Q: The target is a bacterial DUF86 domain-containing protein: MPRNEDAIRLRHMLEAARAARGYVGSKTREDFFKDNQCRDAVVRCIEVIGEAASRLSQECQTEFPQIPWKNIISMRNRLIHAYYDINIDTVWSTVTEDLPPLITELEKIL
The starting binder is a nanobody: EVQLVESGGGLVQTGDSLRLSCAASGSSIFIYPAAWFRQAPGKQRELVARVTNSDRTEYADFAKVRFTISRDTAKQTVYLQMSSLRPEDTAVYYCAVSPFREDYWGQGTQVTVSS

Co-folded model of the target and the binder:
């Protein structure tokens, strides 16, 4: 069981990941491409995930090496730096392919 | 840092089978989608097979019948079982994963199929 401070951050990651999945819902890729509001909400969720991950203790990150902490934090940094140049396919792939295994692993921890 | 290492390549005859393996070192990342690609001399790298975190698979047309991708997350290994090999399957085979859209590639393993 992680420390209280790390547990709070892990829960924020899980809640944001679940929210992003919920915003996408049953949309097709085409629907997502056309829905600027949904896209902005999903991007914000991914940023929250990365911010929370960046604040985890090194001990926590080392204890759960199956989670790609570096890549999660890097995604946030790329989204911040590429605001108007965000690749919609990258956001779509992150929500549909990367968030589900993250949710599964976070649920095992919490 | 993540390093992917392919193995199992070699020189074989038309009709033979080979099993390629891809092992990760430095991290346990094969809970994310993984893929095999191949590149023949003078050609562009092309997808062979992909597997998702839920074990859904996708194959290139040339691979659908003869090749099988699989994953063992406990061993952190991804496999490509190749059967009924043909000379046109001769290529360097690469494994890849892209956790959170950052690509990791192995250095490749040579498969040579003689007639």
């Amino acid at each position: 069981m992680p420390r209280n401070e790390d547990a709070i951050r892990l829960r924020h990651m899980l809640e944001a990941a679940r929210a992003a999945r919920g915003y996408v819902g049953s949309k097709t890729r085409e629907d997502f491409f056309k829905d600027n509001q949904c896209r902005d909400a999903v991007v914000r969720c991914i940023e929250v995930i990365g911010e929370a991950a960046s604040r985890l203790s090194q001990e926590c990150q080392t204890e759960f090496p199956q989670i790609p902490w570096k890549n999660i934090i890097s995604m946030r940094n790329r989204l911040i730096h590429a605001y108007y140049d965000i690749n919609i396919d990258t956001v779509w792939s992150t929500v549909t392919e990367d968030l589900p295994p993250l949710i599964t692993e976070l649920e095992k921890i919490l | 840092e993540v390093q992917l290492v392919e193995s199992g390549g070699g020189l074989v005859q038309t009709g033979d089978s080979l099993r390629l393996s891809c092992a990760a070192s430095g991290s346990s990342i094969f809970i994310y989608p993984a893929a095999w690609f191949r590149q023949a001399p003078g050609k562009q790298r092309e997808l062979v097979a992909r597997v998702t975190n839920s074990d859904r698979t996708e194959y290139a047309d040339f691979a659908k019948v003869r090749f099988t991708i699989s994953r063992d997350t406990a061993k952190q290994t991804v496999y490509l079982q190749m059967s009924s090999l043909r000379p046109e399957d001769t290529a360097v085979y690469y494994c890849a994963v892209s956790p959170f859209r950052e690509d990791y590639w192995g250095q490749g393993t040579q498969v040579t199929v003689s007639s």
Where do they meet?

A: Mainly on helical target residues from Asn71 to Arg78 and Thr90 to Leu102, plus a loop around Pro68. Numbering is sequential along each chain, not by an antibody scheme. All structures and binding effects here are predicted; nothing was made or measured.

Q: Is N53D/R101F predicted to help or harm the complex? Binder Asn53, in CDR2, touches target Pro101. Arg101, in CDR3, lies against target Met75, Thr90 and Ser93 and forms salt bridges with Glu97 and Asp98.

A: Harm it greatly, leaving no reliable pose. Removing a positive charge and adding a negative one may suit this acidic patch poorly.

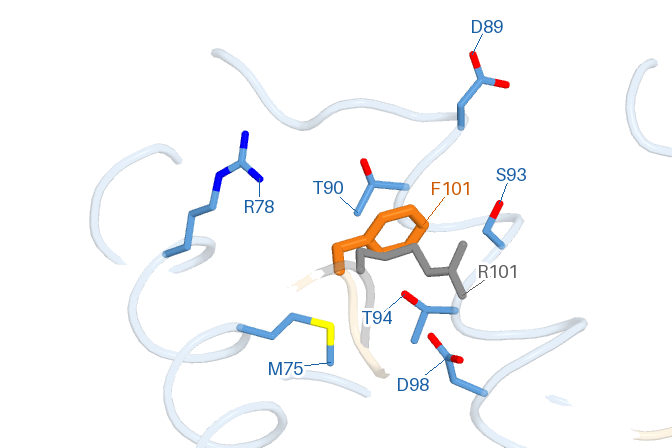
R101F near target Met75, Thr90 and Asp98, with the old side chain gray, the new one orange and target residues blue. Each close-up shows one of several predicted models, with close polar atoms joined by dashes; the description keeps to bonds found in a majority of the models.

Q: What's the predicted effect of P33R on binding? This CDR1 proline only grazes target Glu97.

A: Negative. Arg33 pairs with target Asp98, but binder Arg101 loses Glu97, Met75 and Ser93. The arginines may compete for one patch.

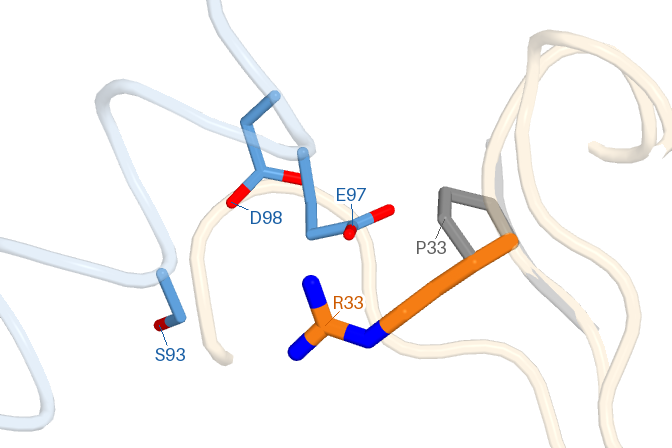
P33R with target Ser93, Glu97 and Asp98.

Q: Does F100Y gain or lose predicted affinity? Binder Phe100 nestles among target Pro68, Asn71, Ile72, Met75, Thr94, Asp98, Leu99 and Leu102, its backbone hydrogen-bonding to Arg78 and Asp98.

A: It loses heavily, with no trustworthy pose. This largely hydrophobic pocket probably cannot accommodate the added hydroxyl.

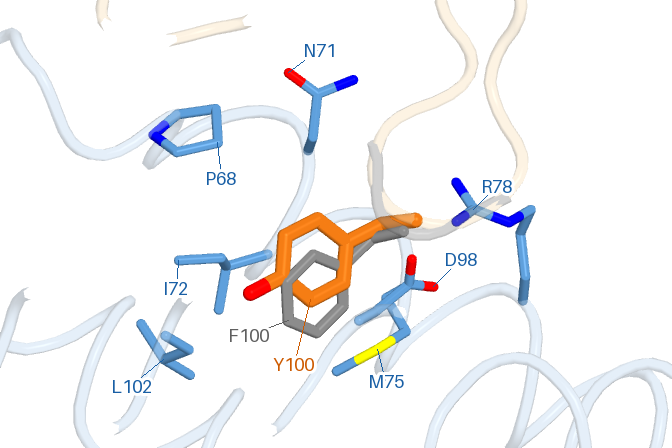
F100Y with target Pro68, Ile72, Met75 and Leu102.

Q: Is F100Y/E102D modelled as helpful or harmful? It also shortens binder Glu102, which hydrogen-bonds to target Asn71.

A: Very harmful, again without a dependable pose. The tyrosine does that alone, so the aspartate's effect is unclear.

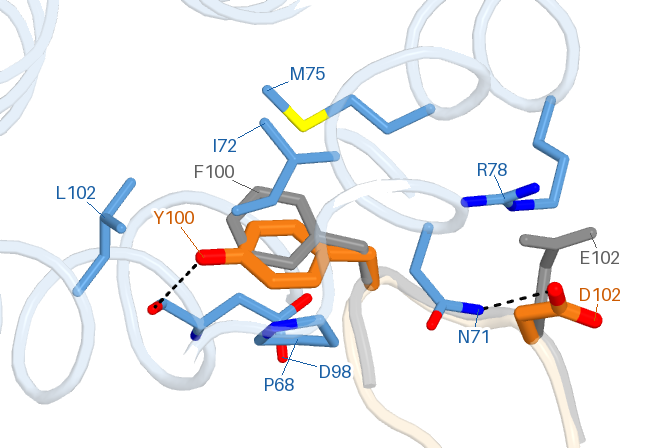
F100Y/E102D with target Asn71, Ile72 and Arg78.

Q: What's the expected effect of S27L/P99N? Binder Ser27 brushes target Pro65, and Pro99 rests on Pro68 and Asn71.

A: Strongly negative, and the pose is uncertain. Polar asparagine may be a poor partner for target Pro68, though the leucine could contribute.

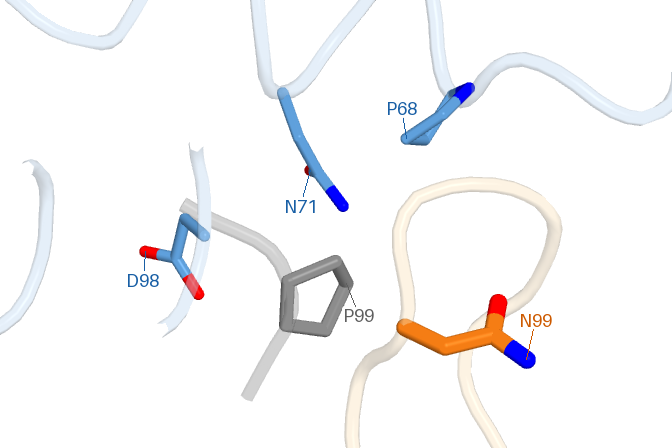
P99N with target Pro68, Asn71 and Asp98.

Q: Tell me whether Y32I gains or loses predicted affinity. Binder Tyr32 spans target Pro68, Asp98 and Pro101.

A: It loses affinity. Ile32 only skims target Glu97 and Asp98, and binder Pro99 leaves Pro68. Bridging the two target prolines seems to need the ring's reach.

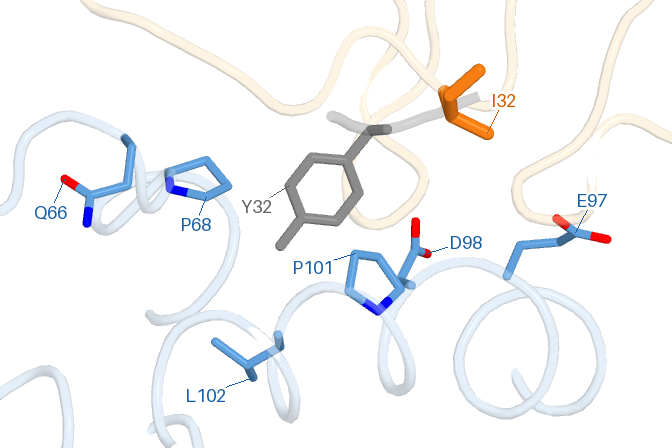
Y32I with target Pro68, Asp98 and Pro101.

Q: Is S98D predicted to be harmful or helpful? Binder Ser98 has marginal contact with target Asp98.

A: Harmful. That contact stays marginal, and target Asn71 trades its hydrogen bond with binder Glu102 for one with Pro99's backbone. Repulsion between the aspartates is a plausible cause.

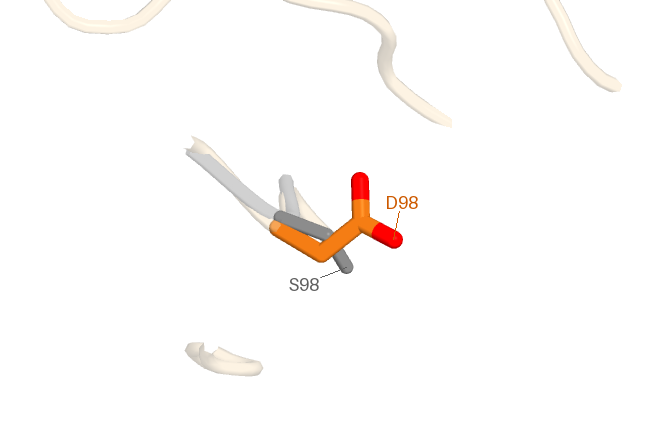
S98D, with no target residue close enough to draw.

Q: What's the computed effect of N53T? Binder Asn53 sits against target Pro101.

A: Positive, making it the running best. Thr53 keeps that contact and hydrogen-bonds to target Glu97, involving both side chain and backbone. Binder Arg101 loses its Glu97 salt bridge, but the short hydroxyl side chain apparently more than compensates.

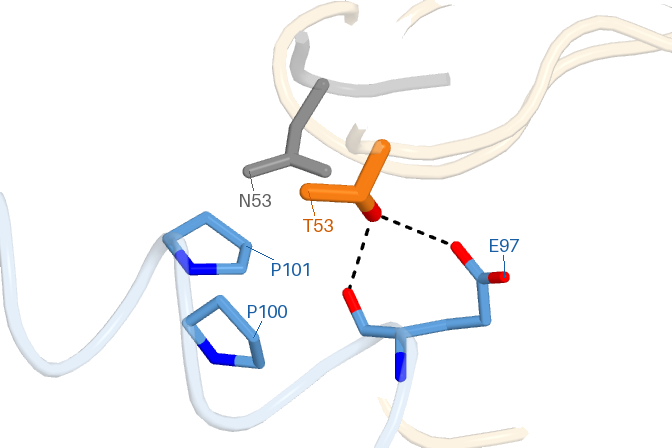
N53T with target Glu97, Pro100 and Pro101.

Q: Does adding S28G/T52R/R101G raise or lower predicted affinity? Binder Ser28 grazes target Gln66, Thr52 now touches Glu97, and Arg101 contacts Met75, Thr90, Ser93 and Asp98.

A: It lowers it. Arg52 touches target Glu97 without a salt bridge, Gly101 makes little contact, and binder Pro99 slips off Pro68. Lost packing may matter, but no single mutation can be blamed.

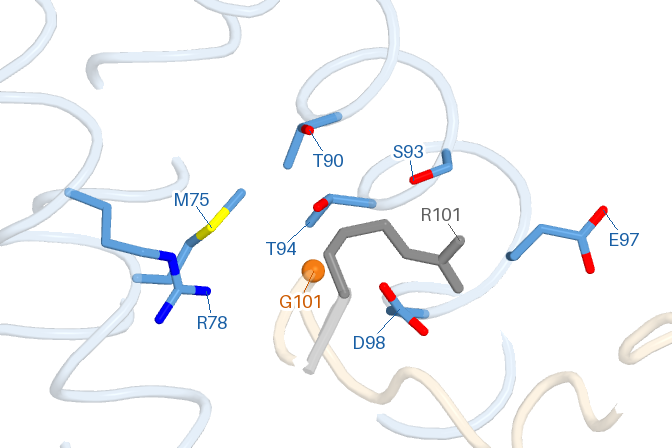
R101G with target Met75, Thr90, Ser93 and Asp98.

Q: Is T52R/T53S expected to harm or help? Both binder threonines touch target Glu97, and Thr53 hydrogen-bonds to it.

A: Help, and both mutations join the running best. Ser53 preserves the hydrogen bonds while Arg52 now forms a salt bridge with target Glu97. That pairing is a likely reason, though the serine may contribute.

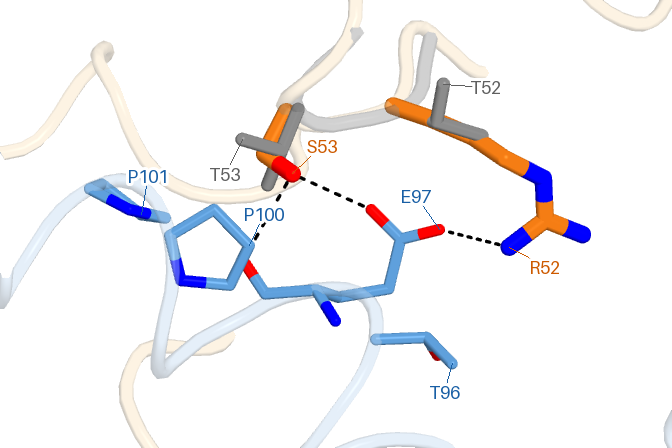
T52R/T53S with target Glu97 and Pro101.

Q: What's the predicted effect of I31V/P99V? Binder Ile31 contacts target Pro101 and Glu105; Pro99 contacts Pro68 and Asn71.

A: Positive, so both carry forward. Val31 keeps only target Pro101. Val99 retains proline's contacts and adds a backbone hydrogen bond to Asn71, perhaps helped by the backbone NH that proline lacks. Binder Glu102 gains a salt bridge with target Arg78, while Arg101 exchanges its Asp98 bridge for a Ser93 hydrogen bond.

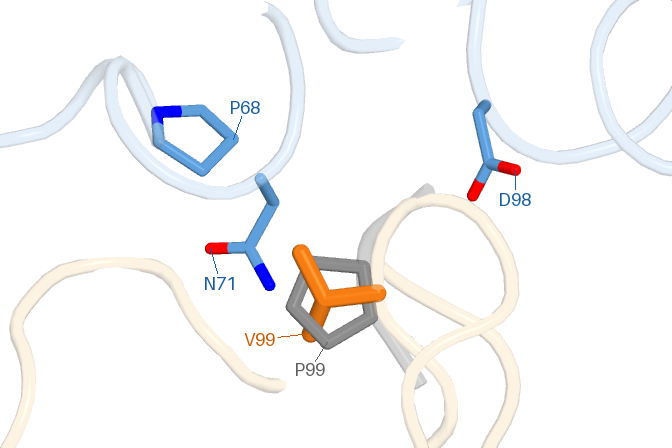
P99V with target Pro68, Asn71 and Asp98.

Q: Does R101K/Y104W gain or lose modelled affinity? Binder Arg101 hydrogen-bonds to target Ser93, and Tyr104 to Asn71.

A: It loses affinity. Lysine keeps arginine's packing, but both hydrogen bonds vanish and binder Phe100 loses target Leu102. The replacements probably position their polar groups less well.

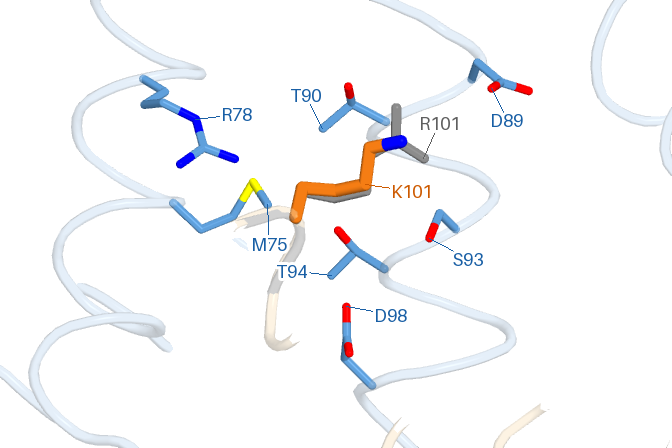
R101K with target Met75, Thr90 and Ser93.

Q: Is P33R/S53L/Y104W predicted to be harmful or helpful? Binder Pro33 now rests on target Glu97, Ser53 hydrogen-bonds to it, and Tyr104 bonds to Asn71.

A: Severely harmful, with no credible pose. Leucine lacks serine's hydroxyl, which may matter, but the other two mutations also appear in weaker designs.

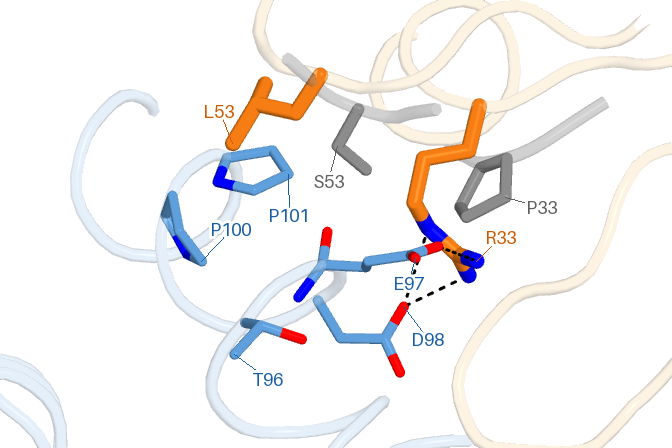
P33R/S53L with target Glu97, Asp98 and Pro101.

Q: What's the expected effect of V99A? Binder Val99 sits on target Pro68 and Asn71, with a backbone hydrogen bond to the latter.

A: Negative. Alanine keeps that bond but loses the packing, and binder Glu102 loses its Asn71 hydrogen bond. A methyl group seems too small here.

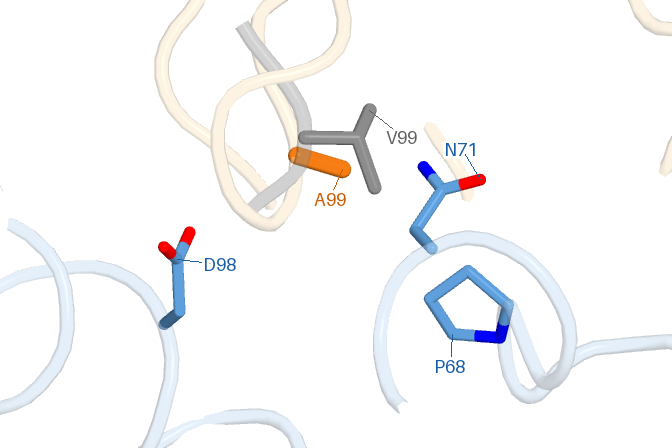
V99A with target Pro68 and Asn71.

Q: Tell me whether S27Y/V99F gains or loses predicted affinity. Binder Ser27 skims target Pro65, while Val99 contacts Pro68 and Asn71.

A: It loses a great deal. Tyr27 adds no firm contact. Phe99 keeps the packing without the backbone bond, binder Phe100 loses target Leu99 and its Arg78 bond, and binder Arg101 approaches the like-charged Arg78. The bulky ring may displace CDR3.

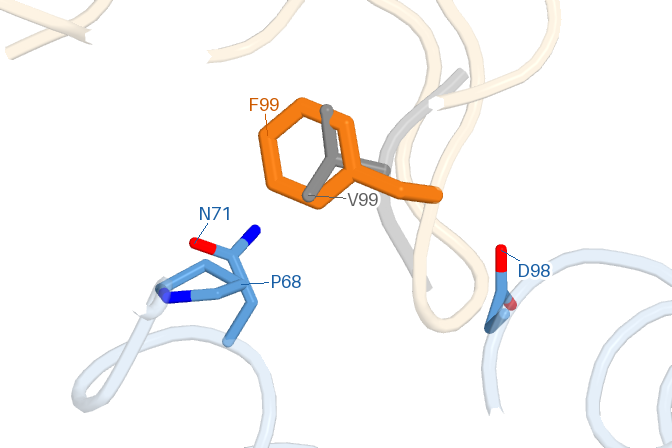
V99F with target Pro68, Asn71 and Asp98.

Q: Is F30M/R101G/D103T modelled as harmful or helpful? Binder Phe30 and Asp103 make no lasting target contact; Arg101 touches Met75 and Thr90 and hydrogen-bonds to Ser93.

A: Helpful, giving a new running best. The contacts don't explain it: Met30 and Thr103 stay uninvolved, Gly101 only grazes the target, Val99 loses its backbone bond and Phe100 loses target Met75. R101G also appears in a weaker design, so it cannot be credited alone.

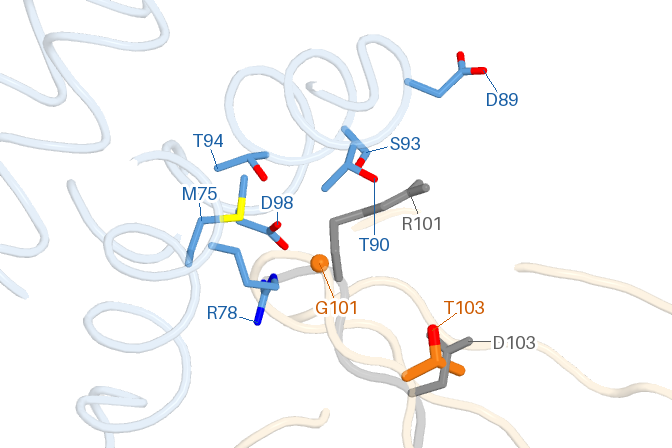
R101G/D103T with target Met75, Arg78, Thr90 and Asp98.

Q: What's the predicted effect of V99M/F100L? Binder Val99 lies on target Pro68 and Asn71, and Phe100 fills the pocket reaching to Thr94, Leu99 and Leu102.

A: Strongly negative. Met99 keeps valine's contacts. Leu100 retains the backbone bonds but no longer reaches target Thr94, Leu99 or Leu102, suggesting an underfilled pocket.

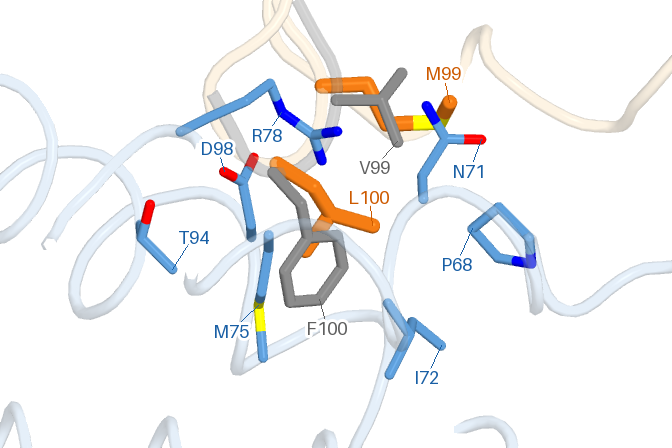
V99M/F100L with target Pro68, Ile72 and Thr94.

Q: Does F100R/E102T gain or lose predicted affinity? Binder Phe100 occupies that pocket, while Glu102 bonds to target Asn71 and pairs with Arg78.

A: It loses heavily, and no convincing pose emerges. Putting a charge among hydrophobic residues while removing a salt bridge is probably costly.

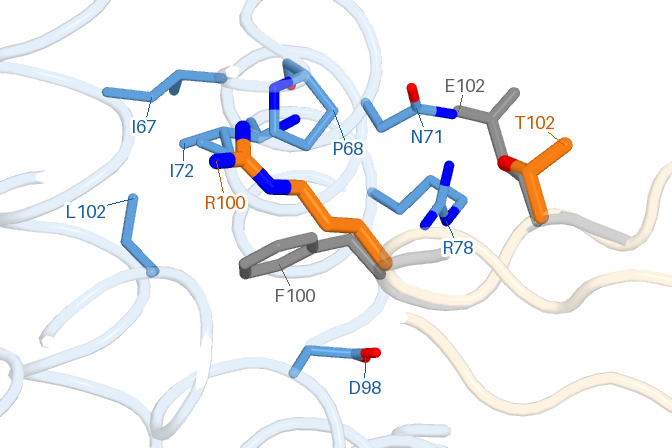
F100R/E102T laid onto the earlier design's pose, with target Asn71, Ile72, Arg78 and Leu102.

Q: Which design is best overall?

A: The one carrying F30M/I31V/T52R/N53S/P99V/R101G/D103T. It is predicted to bind far better than the start, with a confidently modelled interface. Its sequence is: EVQLVESGGGLVQTGDSLRLSCAASGSSIMVYPAAWFRQAPGKQRELVARVRSSDRTEYADFAKVRFTISRDTAKQTVYLQMSSLRPEDTAVYYCAVSVFGETYWGQGTQVTVSS

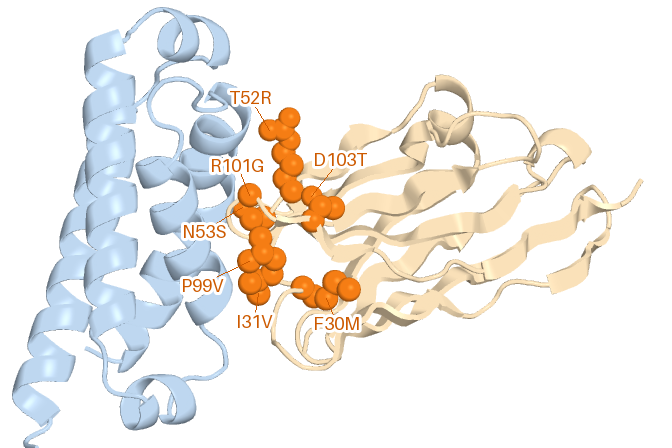
The final complex, target pale blue and binder pale orange, with side chains that differ from the start as orange spheres.

Q: What does this target want from a binder?

A: The predictions favor phenylalanine at binder position 100, filling the pocket lined by target Ile72, Leu99 and Leu102. Beside it, they favor a compact hydrophobic valine at 99 against target Pro68, and tyrosine at 32 spanning Pro68 and Pro101. Target Glu97 is best met by arginine at 52 and a small hydroxyl side chain at 53. Binder Glu102 and Tyr104 supply hydrogen bonds to target Asn71, with Glu102 also pairing with Arg78. Binder position 101 can do without a side chain in some combinations.

The predictions disfavor tyrosine at 100, alanine at 99, isoleucine at 32, arginine at 33 and aspartate at 98. Less certainly, since these come with other mutations, they argue against leucine or arginine at 100, bulky or polar residues at 99, aspartate or leucine at 53, and tryptophan at 104.